# Recognizing a β-strand face on a bacterial S24/S26 peptidase domain

A site made largely of β-strands poses two chemical problems at once. Its exposed backbone groups need hydrogen-bond partners at the proper spacing, while its aliphatic and aromatic side chains need a close-fitting nonpolar cover. In this case the site belonged to a bacterial peptidase S24/S26A/S26B/S26C domain-containing protein, and the binder was a miniprotein of 94 residues. Nothing here was measured in the laboratory: all structures and binding effects are computational predictions.

Target sequence: MSKKVEISYFTGQVSCGFPSPADDYLEKKLSLDEHLVRRPTSTFFVKAEGESMMPVIRSGDLLVIDRAQTVKNGDIILAIIDGEFTVKRFLRSGGAIHLLPENHVYPPIEIKEEDRFELWGVVMHIIHSPHL

Starting binder sequence: DSPIEKIRQALREFKKNPSNINFFELMVAMIQALSEKPDDEEVYEAIIRTLAEAAEELGLDFDIEEILEEAGDDPERAFRFLIEFQMKNLKIKV

Predicted complex (target, then binder):
């Protein structure tokens, strides 16, 4: 029997530059597993390590990956290239697959030989813990 | 293939080549088997045996009694143990 953990959240928005009035918030309950996990049987969690997806993914972030999700352009994916995992933004364009880092210091990867590439799953959520 | 056969196949591949990919596929097979059959004692036993073999392959100081105690016969504890085991032993390069 799974235990459901419910937490409170508020429906209002918090302005990064200006305080929101308290009256803009309506308390609701949230189950994190129901929010983050659409398909439990195909959803997996991994820790990211490295800098190529900065600032979108920081080293140490938790990635929520769905193996049943159909990839579309602009998705962040977990892929296998030349026998190794990587995480990049997916773009199919001009008959080729491009795997794009978010950090411009790192080069894009162009895949023309399909046997070098395997899509493992789509990153649905990125959970960042802000303590360094 | 049955959930247990999927675990066995993934374990054979991991033992043949203990790469991060084969390790993650092994964890996937165990997590999926437990998700499909959370009350199946044969699946539970296969997972425990497989964890012991995987830990040996990874060179971990692994106590089978601690696995049995931590995972118990509670699916929620078993899922938590599997996820924590994966997190300790797998890094995904970004």

In the starting complex, the binder's second helix laid Ile21, Phe24 and Val28 across a target surface that included Phe44, Val46, Ile80, Phe85 and Trp120. Gln86 and Met87, on the binder's fifth helix, met target Phe45. Near the binder's C-terminus, a short strand paired with the backbone of target Lys47 and Glu49.

Each variant was made from the best design so far, called the reference, and compared with it. All mutations were in the binder.

## L82K

Replacing Leu82, in the fifth helix, with lysine made the binder much less likely to bind, by the model. The leucine had made no persistent contact with the target, and the variant could not be placed reliably, so interface contacts do not explain the loss. Leu82 may have supported the binder's own fold, a role for which a charged side chain is poorly suited.

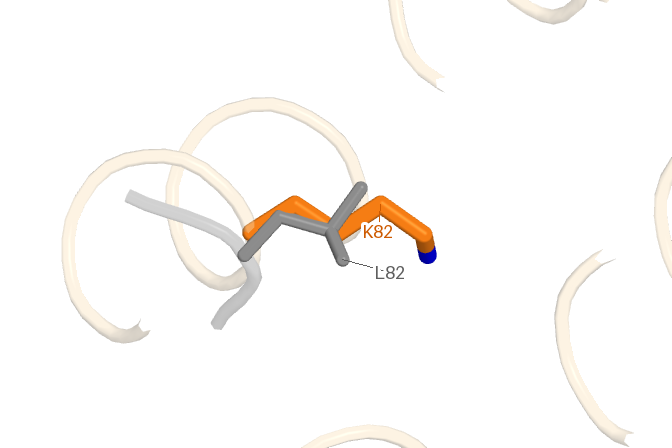
L82K, with no target residue near enough to be drawn; in the close-ups the old side chain is gray, the new one orange and any target residues blue. Throughout, dashed lines are the polar contacts of just the one model drawn; some don't hold up in repeat predictions, and the text doesn't count them.

## I21H and V94H

With histidines at position 21 in the second helix and at the C-terminal position 94, the model judged binding far less likely. Binder Ile21 had rested against target Ile80, Gly83, Glu84 and Phe85. Binder Val94 had touched target Ala48, Gly50, Met53 and Val87, while its backbone hydrogen-bonded to Glu49 and Ser52. No dependable complex emerged for the variant. Polar rings could plausibly disturb either mostly nonpolar contact, but this pair did not separate their effects.

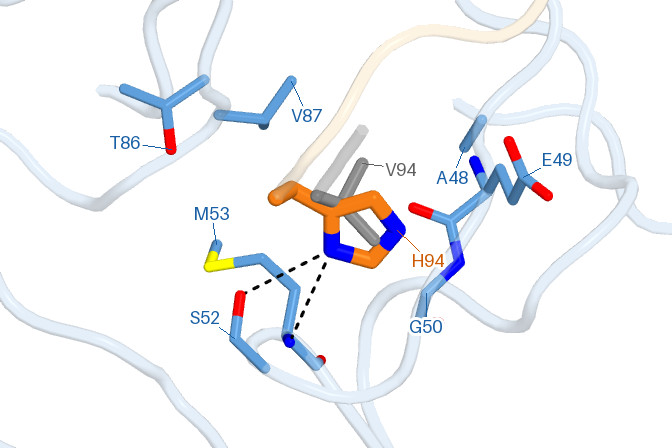
V94H beside target Ala48, Glu49, Gly50, Ser52, Met53 and Val87.

## F85Q

Glutamine in place of the binder's Phe85, in the fifth helix, sharply lowered the modelled likelihood of binding. This phenylalanine, distinct from the target's Phe85, had no regular contact across the interface, and the variant's placement was uncertain. As with Leu82, the likeliest cause was indirect: a polar amide may have failed to replace the ring's packing within the binder.

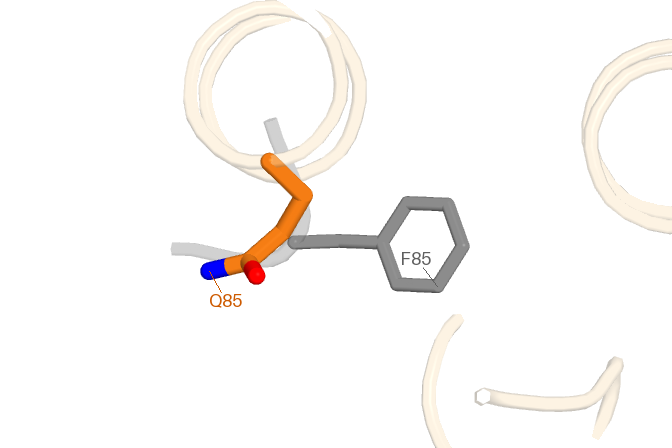
F85Q in the binder, with no target residue close enough to show.

## I21H

Histidine at position 21 alone left the design much less likely to bind, according to the model. Where isoleucine had covered target Ile80 and Phe85, there was no longer a trustworthy arrangement to inspect. Burying an imidazole there would probably cost its nitrogens their hydrogen bonds to water. This mutation was enough to account for the earlier double variant's loss, leaving the effect of V94H unknown.

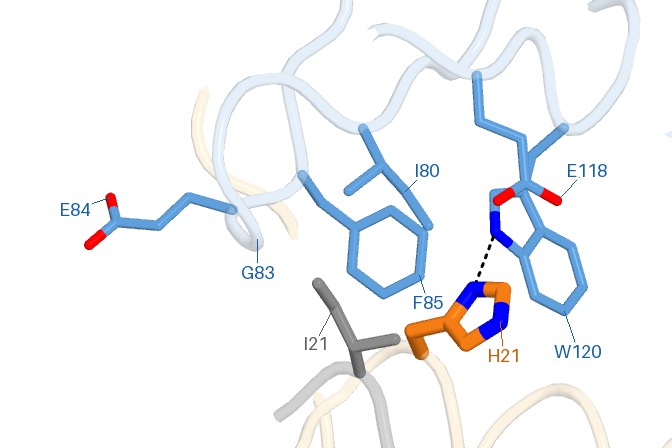
I21H among target Ile80, Gly83, Glu84, Phe85, Glu118 and Trp120.

## I21V

Shortening Ile21 to valine made binding more likely in the model. The valine gave up contact with target Gly83 but kept Ile80, Glu84 and Phe85. Taken with the histidine result, this suggested a preference for a compact, nonpolar side chain, although the contacts did not show why the smaller one did better. I21V was carried forward into a new reference.

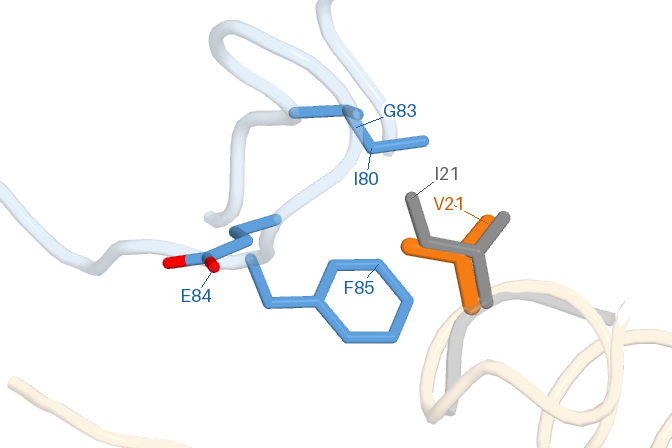
I21V against target Ile80, Gly83, Glu84 and Phe85.

## Q32S

Serine at position 32, farther along the second helix, left the design about as likely to bind, by the model. The glutamine had hydrogen-bonded to the backbone of target Thr41 and leaned on Phe44, whereas the shorter serine only grazed Phe44. That hydrogen bond apparently added little, perhaps because water could serve equally well as a partner. Gln32 was retained.

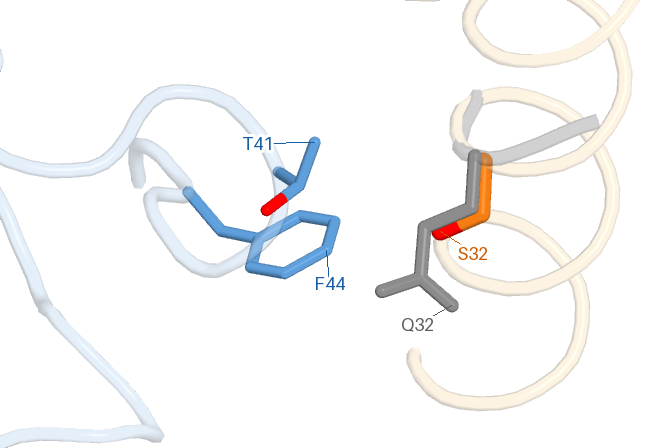
Q32S near target Thr41 and Phe44.

## K88V

The modelled likelihood of binding hardly moved when Lys88, in the fifth helix, became valine. Neither side chain kept any contact with the target. Unlike positions 82 and 85 of the same helix, this one accepted a complete change of chemical character, as an exposed position often does. The reference stood.

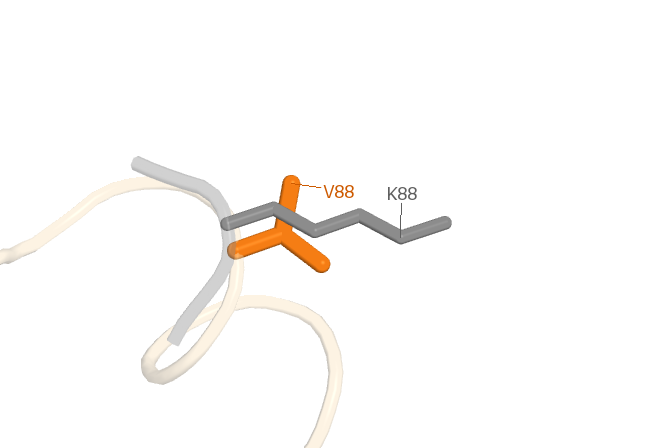
K88V, with no target residue within drawing range.

## F85Q in the Val21 background

Applied to the reference carrying Val21, F85Q again made binding far less likely, as the model saw it. The binder's phenylalanine still lay outside the interface, and the glutamine variant again lacked a reliable placement. The repetition strengthened the inference that the ring served the binder's own structure.

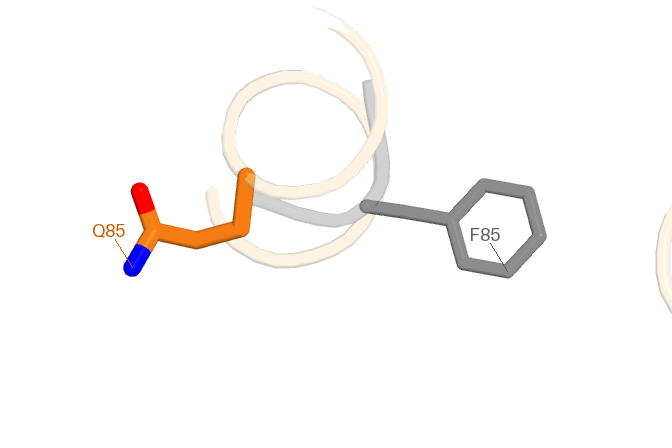
F85Q, with the variant laid onto the earlier design's pose and no target residue near enough to appear.

## I92V

Trimming Ile92, in the binder's strand, to valine produced a design that the model found much less likely to bind. The isoleucine had lain against target Val46 and Phe85, with its backbone paired to Lys47 and Glu49. The variant yielded no credible complex, so the damage could not be traced to a particular contact. Valine suits β-strands, but this interface may have had too little margin to spare even a methylene group. Ile92 stayed in the reference.

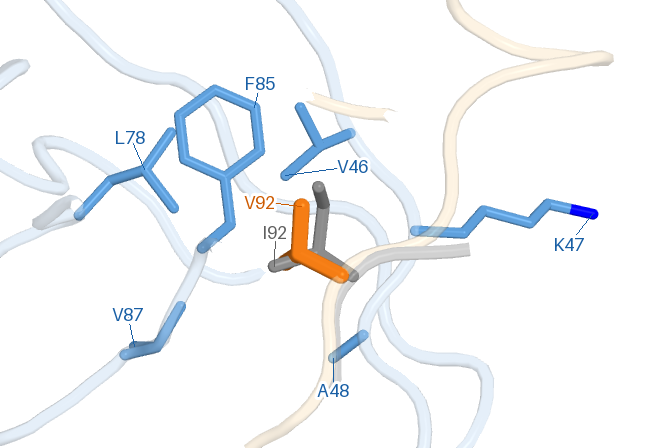
I92V amid target Val46, Lys47, Ala48, Leu78, Phe85 and Val87.

## I31Q and S35G

Two mutations in the second helix, I31Q and S35G, together made the design far more likely to bind, by the model. Binder Ile31 had only brushed target Phe44. Gln31 lay against both Thr41 and Phe44 and hydrogen-bonded to the backbone of Pro40 and Thr43. Glutamine suits such a boundary, since its methylenes can cover a ring while its amide reaches the polar groups of a loop. Binder Ser35 had made no lasting contact, and Gly35 came just within reach of target Thr41.

The rest of the interface adjusted too. Binder Met27, Val28 and Ile83 gained contact with target Phe44, Arg67 and Phe45, respectively. Binder Val21 lost target Glu84, Glu25 lost its salt bridge to Arg67, and Gln32 lost its hydrogen bond to Thr41. The new amide bonds are an attractive explanation, but glycine may also have allowed a closer approach, and neither mutation was tested alone. Both entered the reference.

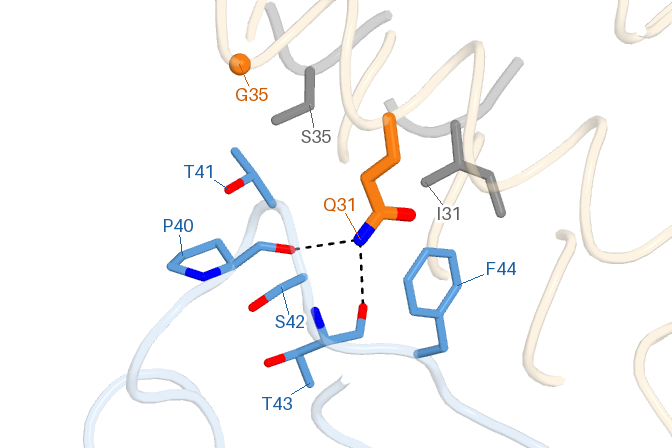
I31Q and S35G alongside target Pro40, Thr41, Ser42, Thr43 and Phe44.

## I92V in the Gln31 and Gly35 background

On this reference, I92V raised the modelled likelihood of binding. Binder Ile92 had by now been touching target Val46, Leu78, Phe85 and Val87. Valine released Val87 but kept the others, along with the backbone pairing to Lys47 and Glu49. The same mutation had thus given opposite results in two backgrounds. Perhaps firmer anchoring at the second helix let the strand benefit from a smaller side chain, though the contacts did not establish this. Val92 was carried forward.

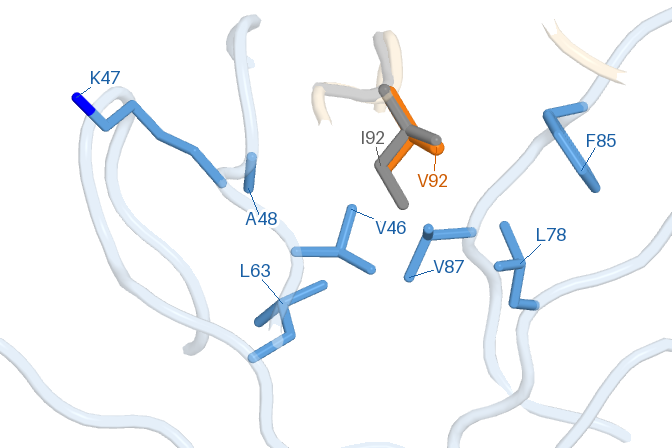
I92V surrounded by target Val46, Lys47, Ala48, Leu63, Leu78, Phe85 and Val87.

## D74K and L90V

Combining D74K, in a loop, with L90V, in the strand, made the design less likely to bind, by the model. Position 74 stayed clear of the target with either charge. Val90, like Leu90, touched target Val46 and paired with the backbone of Lys47. Elsewhere, binder Glu25 lost its hydrogen bond to target Trp120. These small differences did not clearly explain the decline or assign it to either mutation, and neither was kept.

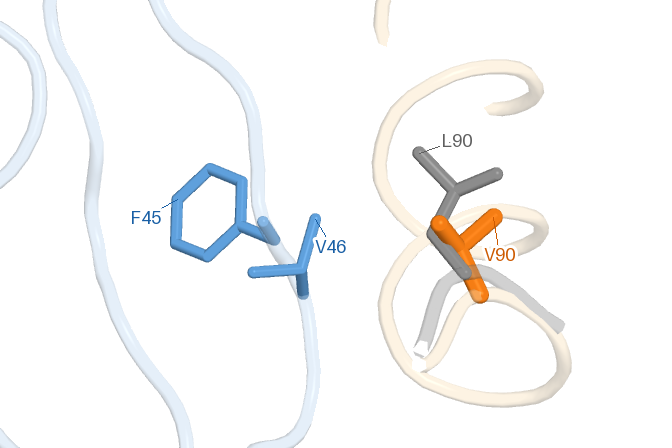
L90V next to target Phe45 and Val46.

## F24Y

Binding became much less likely in the model when Phe24, in the second helix, was changed to tyrosine. The phenylalanine had sat among target Val46, Leu78, Phe85 and Trp120, and the tyrosine no longer reached Leu78. The neighboring binder Glu25 lost its bond to Trp120 and came close to the like-charged target Glu118. A new contact between binder Val92 and target Val87 did not compensate. The hydroxyl probably found neither room nor a partner in this nonpolar pocket and displaced the ring.

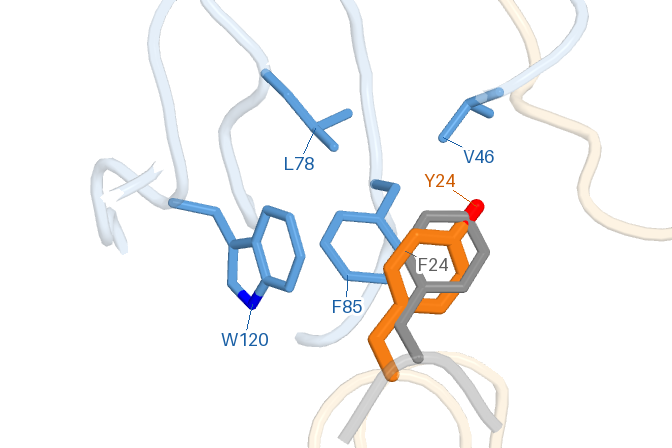
F24Y among target Val46, Leu78, Phe85 and Trp120.

## L90R

Arginine at strand position 90 steeply reduced the modelled chance of binding. Leucine's contact with target Val46 and its backbone bond to Lys47 gave way to a glancing contact with Lys47. Binder Phe24 lost target Leu78, binder Gln86 lost its packing against Phe44 and Phe45, and binder Glu25 approached target Glu118, although binder Lys91 gained contact with Lys47. A long cation is a poor cover for valine and an unfavorable neighbor for lysine, and it probably loosened the start of the strand pairing.

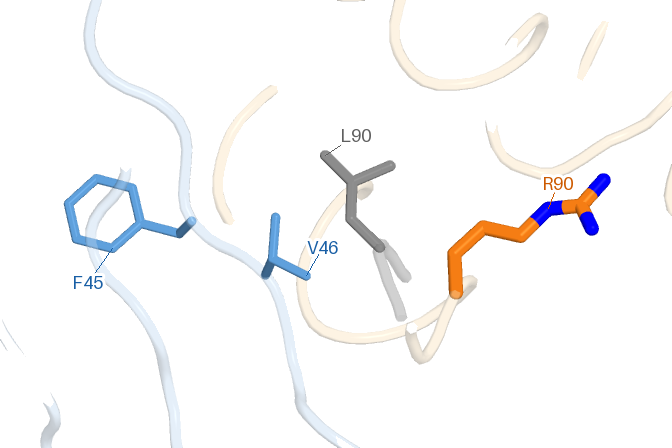
L90R beside target Phe45 and Val46.

## E25D

With aspartate replacing Glu25 in the second helix, the model found the design neither more nor less likely to bind. Glutamate had accepted a hydrogen bond from target Trp120, which the shorter acid scarcely reached. That bond therefore seemed dispensable, at least while the position remained acidic. Glu25 stayed.

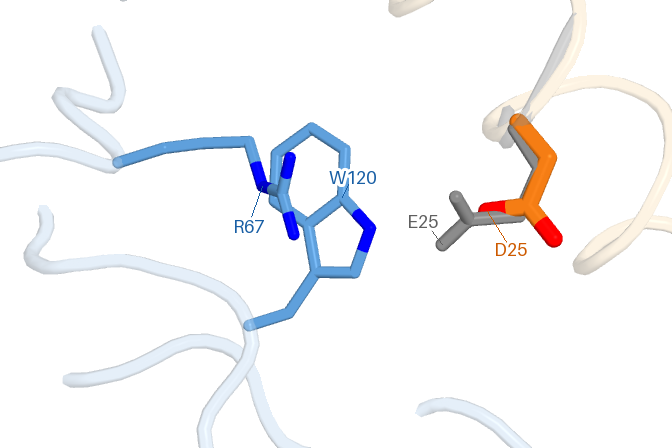
E25D near target Arg67 and Trp120.

## E76D

Shortening the loop residue Glu76 to aspartate left the modelled likelihood of binding essentially unchanged. The glutamate had been free of the target, whereas Asp76 touched target Ser2 and binder Pro75 met target Met1. Chain ends are often mobile, which may be why these added contacts brought no gain. The mutation was not adopted.

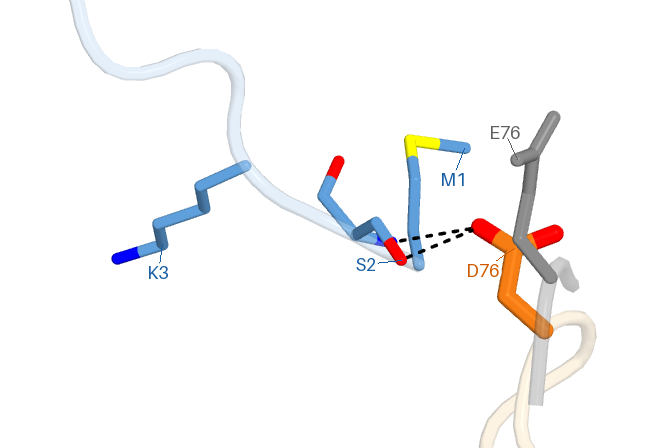
E76D by target Met1, Ser2 and Lys3.

## E76L

Leucine at the same loop position was also about as likely to bind as the reference, by the model. It made only a faint contact with target Leu26, where glutamate had made none. Tolerance of both a short acid and a hydrocarbon suggested that position 76 was peripheral. The reference was unchanged.

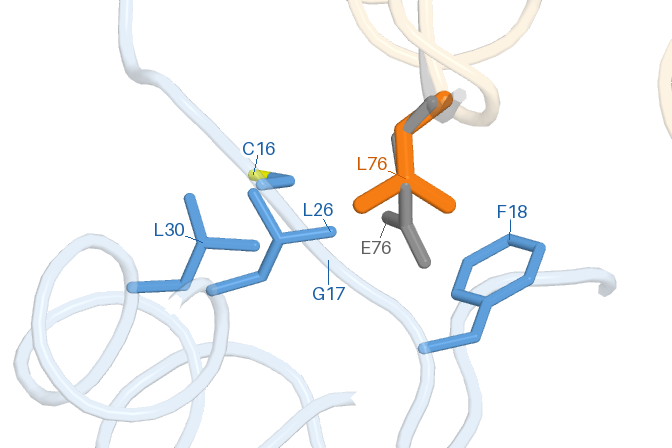
E76L, with the old binder laid onto the new pose, near target Cys16, Gly17, Phe18, Leu26 and Leu30.

## E25L and E76T

The pairing of E25L with E76T was far less likely to bind, in the model's estimate. Leu25 lost the hydrogen bond to target Trp120 and formed no stable contact in its place, while Thr76 stayed away from the target. Binder Phe24 lost target Leu78, although binder Asp74 gained Met1 and Val92 gained Val87. The tolerance of position 76 pointed toward Leu25 as the cause, without proving it. Since aspartate had also given up the Trp120 bond, the loss of charge or polarity near target Arg67 was a more plausible reason than the missing bond.

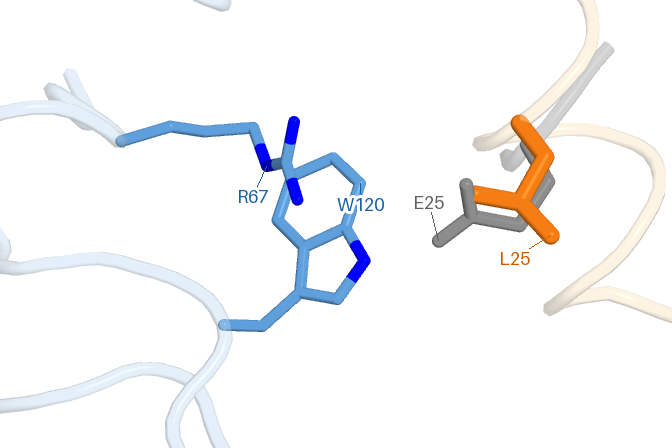
E25L near target Arg67 and Trp120.

## K93P

Proline in place of Lys93, in the strand, made no appreciable difference to how likely the model considered binding. The lysine had lightly touched target Glu49, Phe85, Thr86 and Val87, whereas proline settled against Phe85. Proline lacks a backbone NH, but the strand's hydrogen bonds to the target came from other residues, which may explain the tolerance. Lys93 was kept.

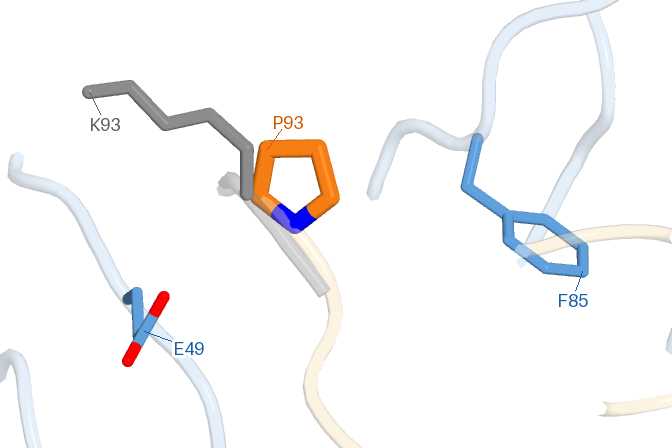
K93P with target Glu49 and Phe85.

## The resulting design

The best design carried I21V, I31Q, S35G and I92V. By the model, it was far more likely to bind than the starting design, and its interface was predicted with confidence.

Final binder sequence: DSPIEKIRQALREFKKNPSNVNFFELMVAMQQALGEKPDDEEVYEAIIRTLAEAAEELGLDFDIEEILEEAGDDPERAFRFLIEFQMKNLKVKV

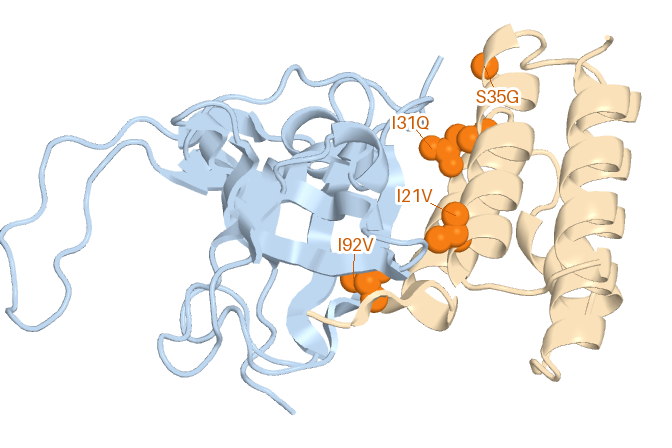
The whole final complex, with the target pale blue, the binder pale orange and side chains that differ from the start shown as orange spheres.

## What the site asks of a binder

The predictions favored a nonpolar helical face bordered by polar groups. Binder position 24 was best served by phenylalanine, seated among target Val46, Leu78, Phe85 and Trp120, and position 21 by a small aliphatic residue against Ile80 and Phe85. Binder Met27 and Val28 covered target Phe44, while Ile83, Gln86 and Met87 met Phe45. At the border, glutamine at binder position 31, accompanied by glycine at 35, reached the backbone of target Pro40 and Thr43. Either acid served at position 25.

The predictions also favored a strand paired with target Lys47 and Glu49, with aliphatic side chains at binder positions 90, 92 and 94 and a salt bridge from binder Lys91 to Glu49. Valine was preferred at 92 only once Gln31 and Gly35 were present.

They disfavored histidine at binder position 21, tyrosine at 24, arginine at 90 and possibly leucine at 25. Polar replacements of the binder's Leu82 and Phe85 were also predicted to be costly, although neither residue had steady contact with the target. Binder positions 32, 76, 88 and 93 tolerated the single substitutions tried, with no predicted gain.